Mutating a nanobody against a DUF503 protein

The target was a DUF503 domain-containing protein from Desulfonauticus: MLIGVLKIKFKLHAVFSLKEKRKIAQSLKQKIKNKYNIAIAEVNHQDSLDFLEFGIVTISNKMNQIESILKKVQNYIEAMSSEEIIEIHTDFFGY

The starting binder was this nanobody: QVQLQESGGGLVQAGGSLRLSCAASGSISEILLAGWYRQAPGKQRELVAVIAGRATFYADSVKGRFTISRDNAKNTVYLQMDSLRPEDTAVYYCNAILAENLGKHYWGQGTQVTVSS

Predicted complex (target, then binder):
């Protein structure tokens, strides 16, 4: 059993409240969850108006399936997000 | 400090059912991944089931008999165990990865399941 992790960090511009940030975060999370069978949450920078970071998790017993799903998710986010992506990290663990 | 608490174990006759629960406390952080392991006396701990979002995985020995699920509102994970057999007798542990630290596995203390013939 393998765990795939994708972390994506955004630089936010012109966000002036945490309420505004939470709306952006929830909109992005919902779009990703609707399209892909993955787990997603905000994993850092919760009190920052400058940054938003998601952790995305998926599972499989096949590495190539994890790699394929995470690549599709990354491509989707890059295509649909209007927020600037500044960091992308992928990692894999045994479970 | 985050704590995982299992419940629902006990003694049951072969062919019976049990439902295990695993609740996270001590943090408002979301469970991203949860799983159930079991360990029988003198044996290595083995993976039983895992859930992440809507994705699930089951060990071959339990497929079709056990169902993992979660209740996001309660931050709780369940293992429904049907058609129990004596070889399912073990201590069952829940394990989780939370949003607050994706590199850390949290473990429960375990709950005993005993299936009599």
């Amino acid at each position: 059993m393998l765990i795939g992790v994708l972390k994506i960090k955004f630089k936010l511009h012109a966000v002036f409240s945490l309420k505004e940030k939470r709306k952006i975060a929830q909109s992005l999370k919902q779009k990703i969850k609707n399209k892909y069978n993955i787990a997603i949450a905000e994993v850092n920078h919760q009190d920052s108006l400058d940054f938003l970071e998601f952790g995305i998790v998926t599972i499989s017993n096949k590495m190539n399936q994890i790699e394929s799903i995470l690549k599709k998710v990354q491509n989707y986010i890059e295509a649909m997000s209007s927020e600037e992506i500044i960091e992308i990290h992928t990692d894999f663990f045994g479970y | 400090q985050v704590q995982l608490q299992e419940s629902g174990g006990g003694l049951v006759q072969a062919g019976g059912s049990l439902r295990l629960s695993c609740a996270a406390s001590g943090s408002i952080s979301e469970i991203l991944l949860a799983g159930w392991y079991r360990q029988a006396p003198g044996k290595q701990r083995e993976l039983v089931a895992v859930i992440a979002g809507r994705a699930t995985f089951y060990a071959d020995s339990v497929k079709g008999r056990f169902t993992i699920s979660r209740d996001n509102a309660k931050n709780t994970v369940y293992l429904q165990m049907d058609s129990l057999r004596p070889e399912d007798t073990a201590v069952y542990y829940c394990n989780a990865i939370l949003a607050e630290n994706l590199g850390k596995h949290y473990w429960g203390q375990g709950t005993q399941v005993t299936v009599s013939s």

The site lay mostly on the target's beta strands, where Ile3, Ala39, Ala41, Val57 and Ile59 formed a nonpolar surface, with Met1, Asn37, Val43 and Tyr95 in adjoining loops. The binder met it with all three CDR loops and with framework residues Tyr37 and Leu47. Numbering here is sequential along each chain and follows no antibody scheme. All structures were modelled, and all effects on binding were computed from those models rather than measured.

The binder was first altered by A55L, and its predicted grip on the target stayed about as it was. In CDR2, Ala55 had touched only target Ile59, whereas leucine also reached Asn37 and Thr58. The wider contact brought no evident benefit, so the starting sequence remained the template, the best design so far and the basis for further mutations.

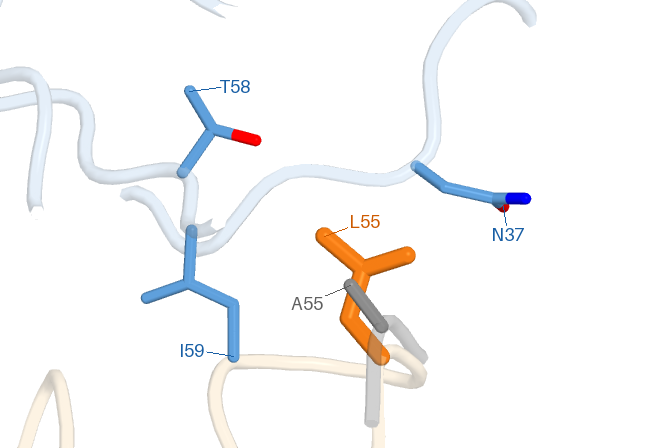
A55L is shown with the old side chain in gray, the new one in orange, and target Asn37, Thr58 and Ile59 in blue. Dashes in these pictures mark polar contacts in a single prediction; some don't hold up in repeat predictions, and the text doesn't count them.

The A55Q+G103R design was predicted to bind more strongly. Binder Gln55 reached the same residues as leucine had, but also hydrogen-bonded to target Thr58 and the backbone of Ile59. In CDR3, Arg103 grazed target Asp91, where glycine had made no lasting contact. The glutamine's polar bonds were a plausible cause, though this design could not separate the mutations. Both entered the template.

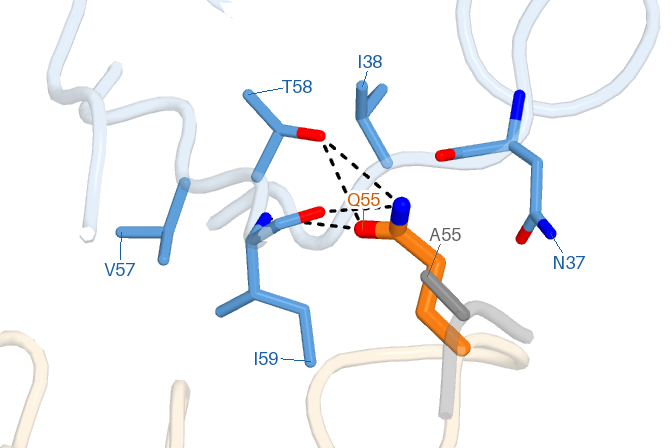
A55Q is shown with target Asn37, Thr58 and Ile59.

For V50I+L102F, computed binding was sharply down. In CDR2, Ile50 kept valine's contacts with target Ile59 and Tyr95 and added Met1. In CDR3, Phe102 kept leucine's contacts with target Val5, Lys7 and Val43 and added Gly55 and Val57. However, binder Leu47 came away from target Tyr95, suggesting that added bulk had disturbed the fit. Neither mutation was kept.

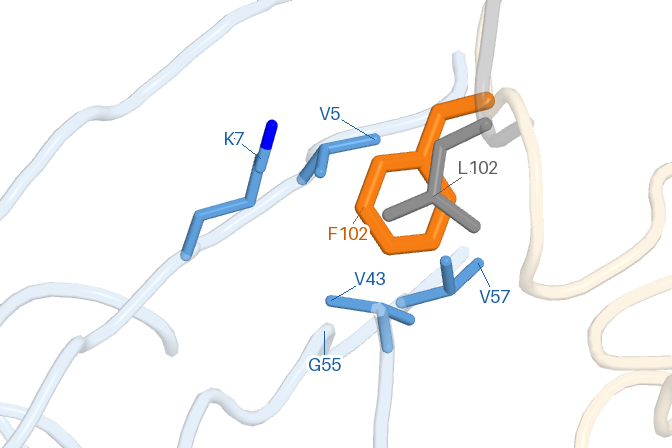
L102F is shown with target Val5, Lys7, Val43, Gly55 and Val57.

The verdict on G35M+Q55N was reduced predicted binding, and the pair was dropped. In CDR1, the backbone of Gly35 had hydrogen-bonded to target Tyr95, whereas methionine only brushed that residue and Met1. Binder Asn55, one carbon shorter than glutamine, touched only target Ile59 and made neither hydrogen bond. Target Tyr95 also lost its packing with binder Leu33 and Val50 and its hydrogen bond to binder Asn95. Either mutation could have been responsible.

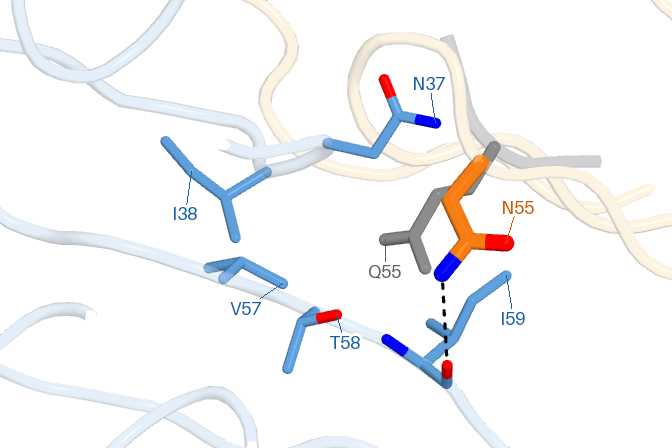
Q55N is shown with target Asn37, Thr58 and Ile59.

A52P greatly hindered modelled binding and was discarded. Proline in this CDR2 position still lay against target Ile59, as alanine had, but binder Gln55 stopped packing there and binder Leu33 left target Val57. The rigid ring may have reshaped the loop, at a cost that a new contact between binder Ile97 and target Tyr95 did not repay.

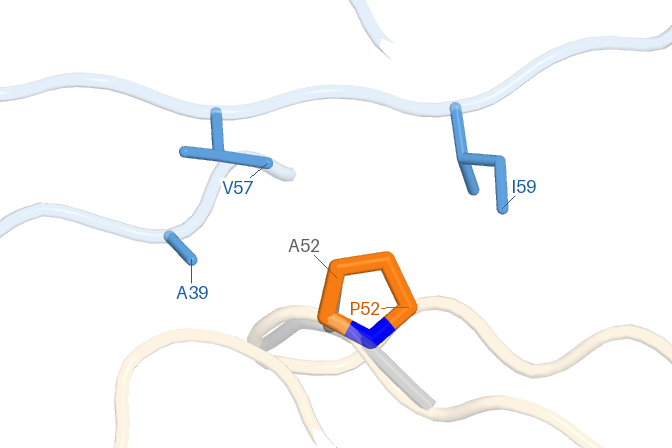
A52P is shown with target Ala39, Val57 and Ile59.

Next came L32M, which gave a tighter predicted binder than the template and was carried forward. This CDR1 residue lay against target Ala39, Ile40, Ala41 and Val57 both before and after, while binder Phe57 gained contact with target Asn61. Flexible, unbranched methionine may have fitted the nonpolar patch more comfortably, though its unchanged partners left the reason open.

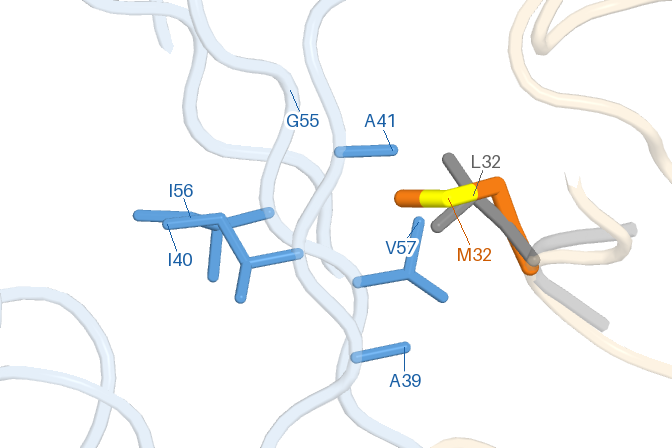
L32M is shown with target Ala39, Ile40, Ala41 and Val57.

The binder was then altered by H105I, and its predicted grip tightened. In CDR3, His105 had rested on target Tyr95, whereas isoleucine only skimmed that ring and Phe93. The benefit may have been indirect: binder Tyr37 gained a hydrogen bond to the backbone of target Tyr95, and binder Leu102 gained packing against target Val5 and Gly55, although binder Gly35 lost its bond to target Tyr95. The mutation joined the template.

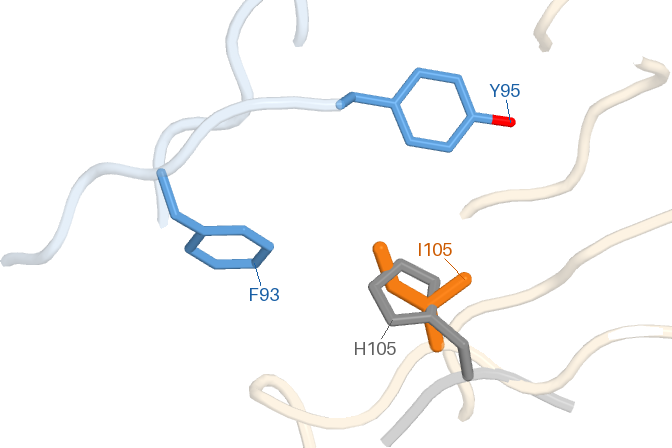
H105I is shown with target Phe93 and Tyr95.

All told, the L33P+F57Y design was expected to bind more weakly, and it was set aside. In CDR1, Pro33 retained leucine's contacts with target Ile3, Val57 and Tyr95. In CDR2, Tyr57 kept target Met1 but lost Asn61. Target Tyr95 gained packing with binder Ile97 and lost it with binder Tyr37. Proline may have strained its loop, but the two effects could not be told apart here.

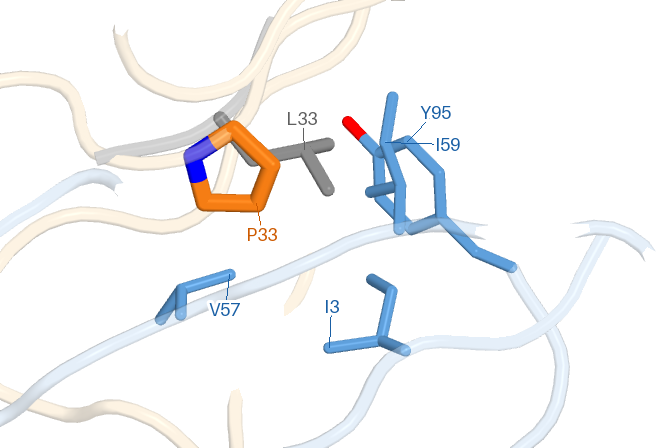
L33P is shown with target Ile3, Val57, Ile59 and Tyr95.

For R54K+F57G, computed binding was essentially flat, and the template stood. Like arginine, Lys54 in CDR2 leaned on target Asn37 and shared a backbone-to-backbone hydrogen bond with it, a bond that involves neither side chain. Binder Gly57 scarcely reached target Met1 and no longer met Asn61, which suggested that the phenylalanine ring was dispensable.

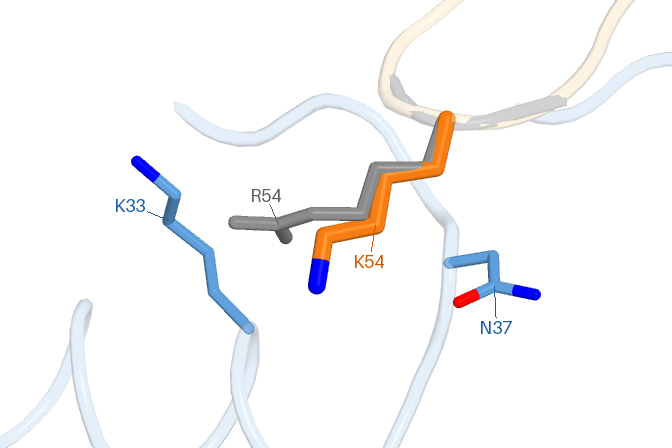
R54K is shown with target Lys33 and Asn37.

The verdict on F57L was about unchanged predicted binding, so phenylalanine stayed. Binder Leu57 held on to target Met1 and exchanged Asn61 for Ile59 and Ser60. This position again seemed tolerant of different side chains.

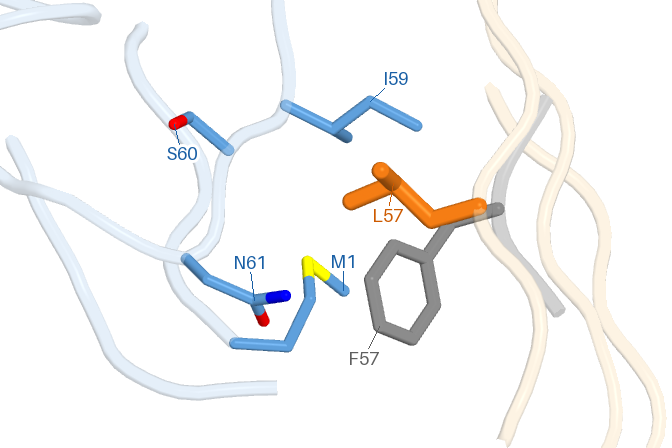
F57L is shown with target Met1, Ile59, Ser60 and Asn61.

F57Y+A99G was roughly neutral for modelled binding and was not adopted. Binder Tyr57 again kept target Met1 without Asn61. In CDR3, Ala99 had lightly touched target Ala41, Glu42 and Val43, and glycine brushed only Val43. Since tyrosine was tolerated here, proline became the likelier cause of the loss with L33P+F57Y.

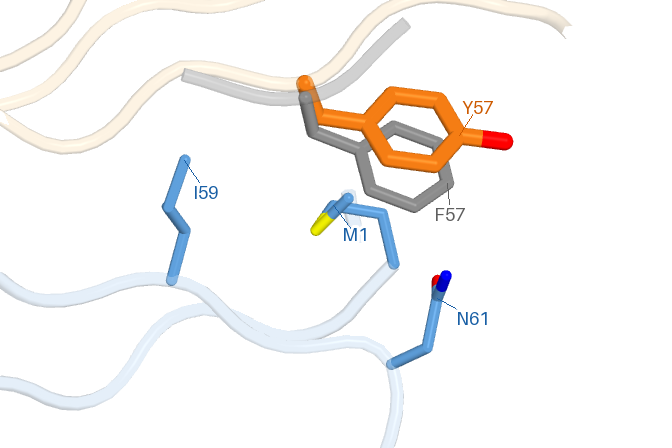
F57Y is shown with target Met1, Ile59 and Asn61.

Next came M32F, which gave a far looser predicted binder than the template and was rejected. The ring kept methionine's contacts with target Ile40, Ala41 and Val57, but left Ala39 and reached Val43 and Gly55. Binder Leu33 lost target Val57, and binder Arg54 lost both its packing and its hydrogen bond with target Asn37. The bulky ring probably pushed these other binder residues out of place.

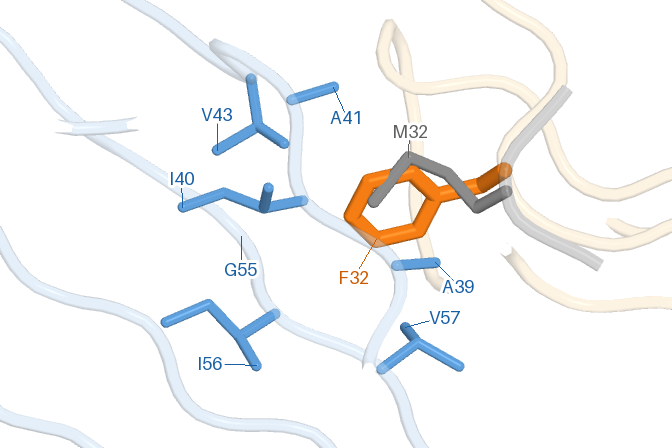
M32F is shown with target Ala39, Ile40, Ala41, Val43, Gly55 and Val57.

When the binder was altered by L102W, its predicted grip loosened greatly. Binder Leu102 had spanned target Val5, Lys7, Val43, Gly55 and Val57, but tryptophan kept only Val5 and Lys7. The hydrogen bonding between binder Arg54 and target Asn37 also rearranged. The indole was apparently too large for this spot, and leucine was retained.

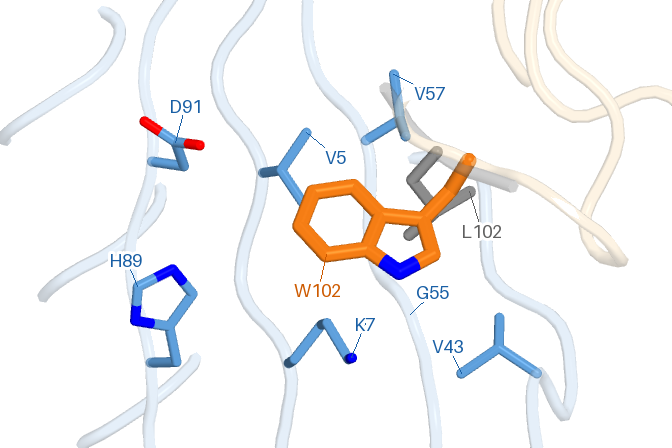
L102W is shown with target Val5, Lys7, Val43, Gly55 and Val57.

The R103S design was predicted to bind much as the template did, and did not replace it. Binder Arg103 by now formed a salt bridge with target Asp91, whereas serine had no stable partner. The bridge seemed to add little, perhaps because pairing charges only just repaid the cost of removing their water. This pointed to Gln55 as the likelier source of the gain from A55Q+G103R.

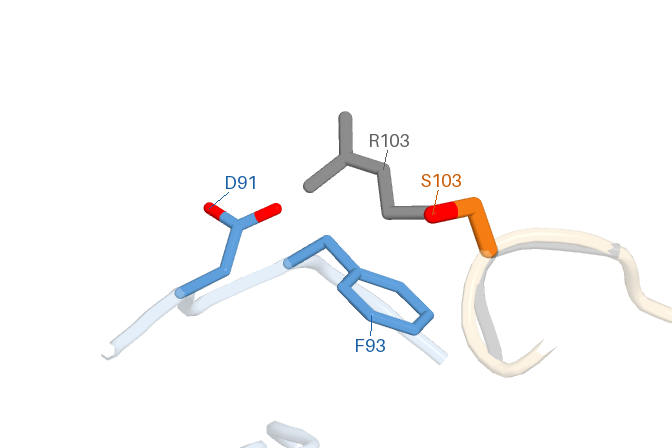
R103S is shown with target Asp91 and Phe93.

For L33N, computed binding was steeply down, and leucine stayed. Binder Asn33 still touched target Tyr95 and even hydrogen-bonded to it, but gave up Ile3 and Val57. Hydrogen bonds from binder Tyr37 to target Tyr95 and from binder Arg54 to target Asn37 also disappeared, as did the packing of binder Val50 on target Tyr95. A polar amide was probably a poor cover for this hydrophobic patch.

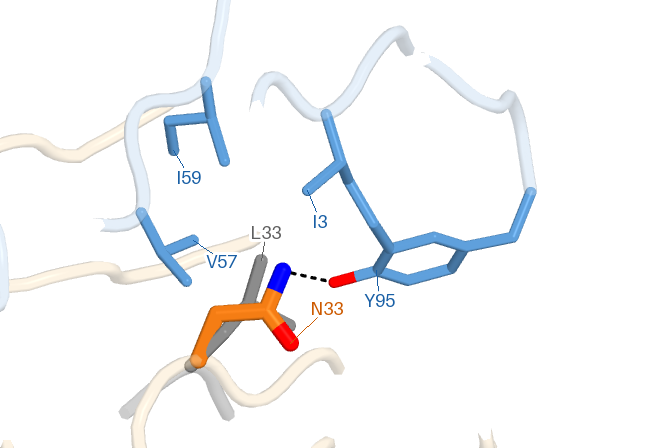
L33N is shown with target Ile3, Val57, Ile59 and Tyr95.

The verdict on R103L was little change in predicted binding, so the template kept arginine. Binder Leu103 replaced the salt bridge with packing against target Asp91 and Phe93. Charged, small polar and nonpolar side chains had thus all fared alike here.

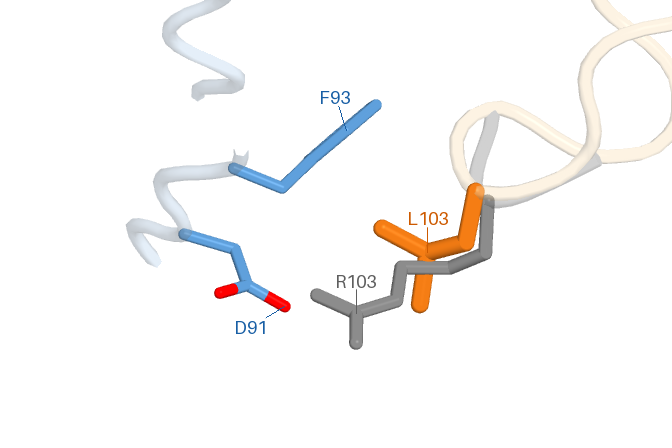
R103L is shown with target Asp91 and Phe93.

The best design overall was L32M+A55Q+G103R+H105I, which had a confidently modelled interface and was predicted to bind far better than the start. Its sequence was: QVQLQESGGGLVQAGGSLRLSCAASGSISEIMLAGWYRQAPGKQRELVAVIAGRQTFYADSVKGRFTISRDNAKNTVYLQMDSLRPEDTAVYYCNAILAENLRKIYWGQGTQVTVSS

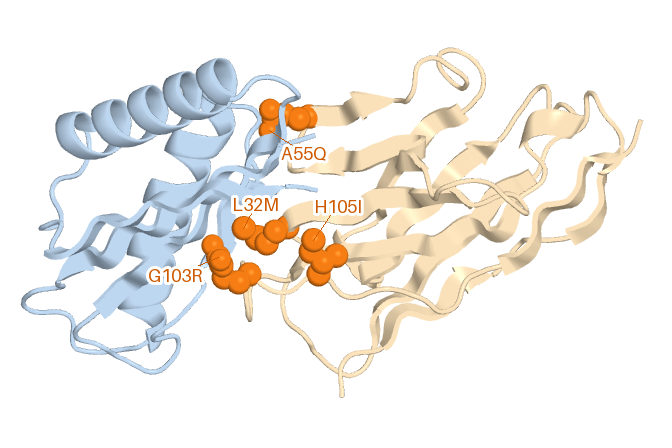
The final complex is shown with the target in pale blue, the binder in pale orange and the mutated side chains as orange spheres.

The predictions favored a binder that covered the target's nonpolar strands with medium-sized hydrophobic side chains: methionine at binder position 32 over target Ala39 to Ala41, leucine at 33 over target Ile3 and Val57, and leucine at 102 over target Val5 and Val43. They also favored glutamine at binder position 55, long enough to hydrogen-bond with target Thr58 and the Ile59 backbone, along with alanine at 52 and isoleucine at 105. In the best design, binder Tyr37, Leu47, Val50 and Asn95 helped hold target Tyr95, while binder positions 57 and 103 accepted varied chemistry. The changes to avoid were aromatic bulk at binder positions 32 and 102, asparagine at 33, and proline at 52 and probably at 33. A mutation's new contacts were a poor guide unless the rest of the interface was considered too.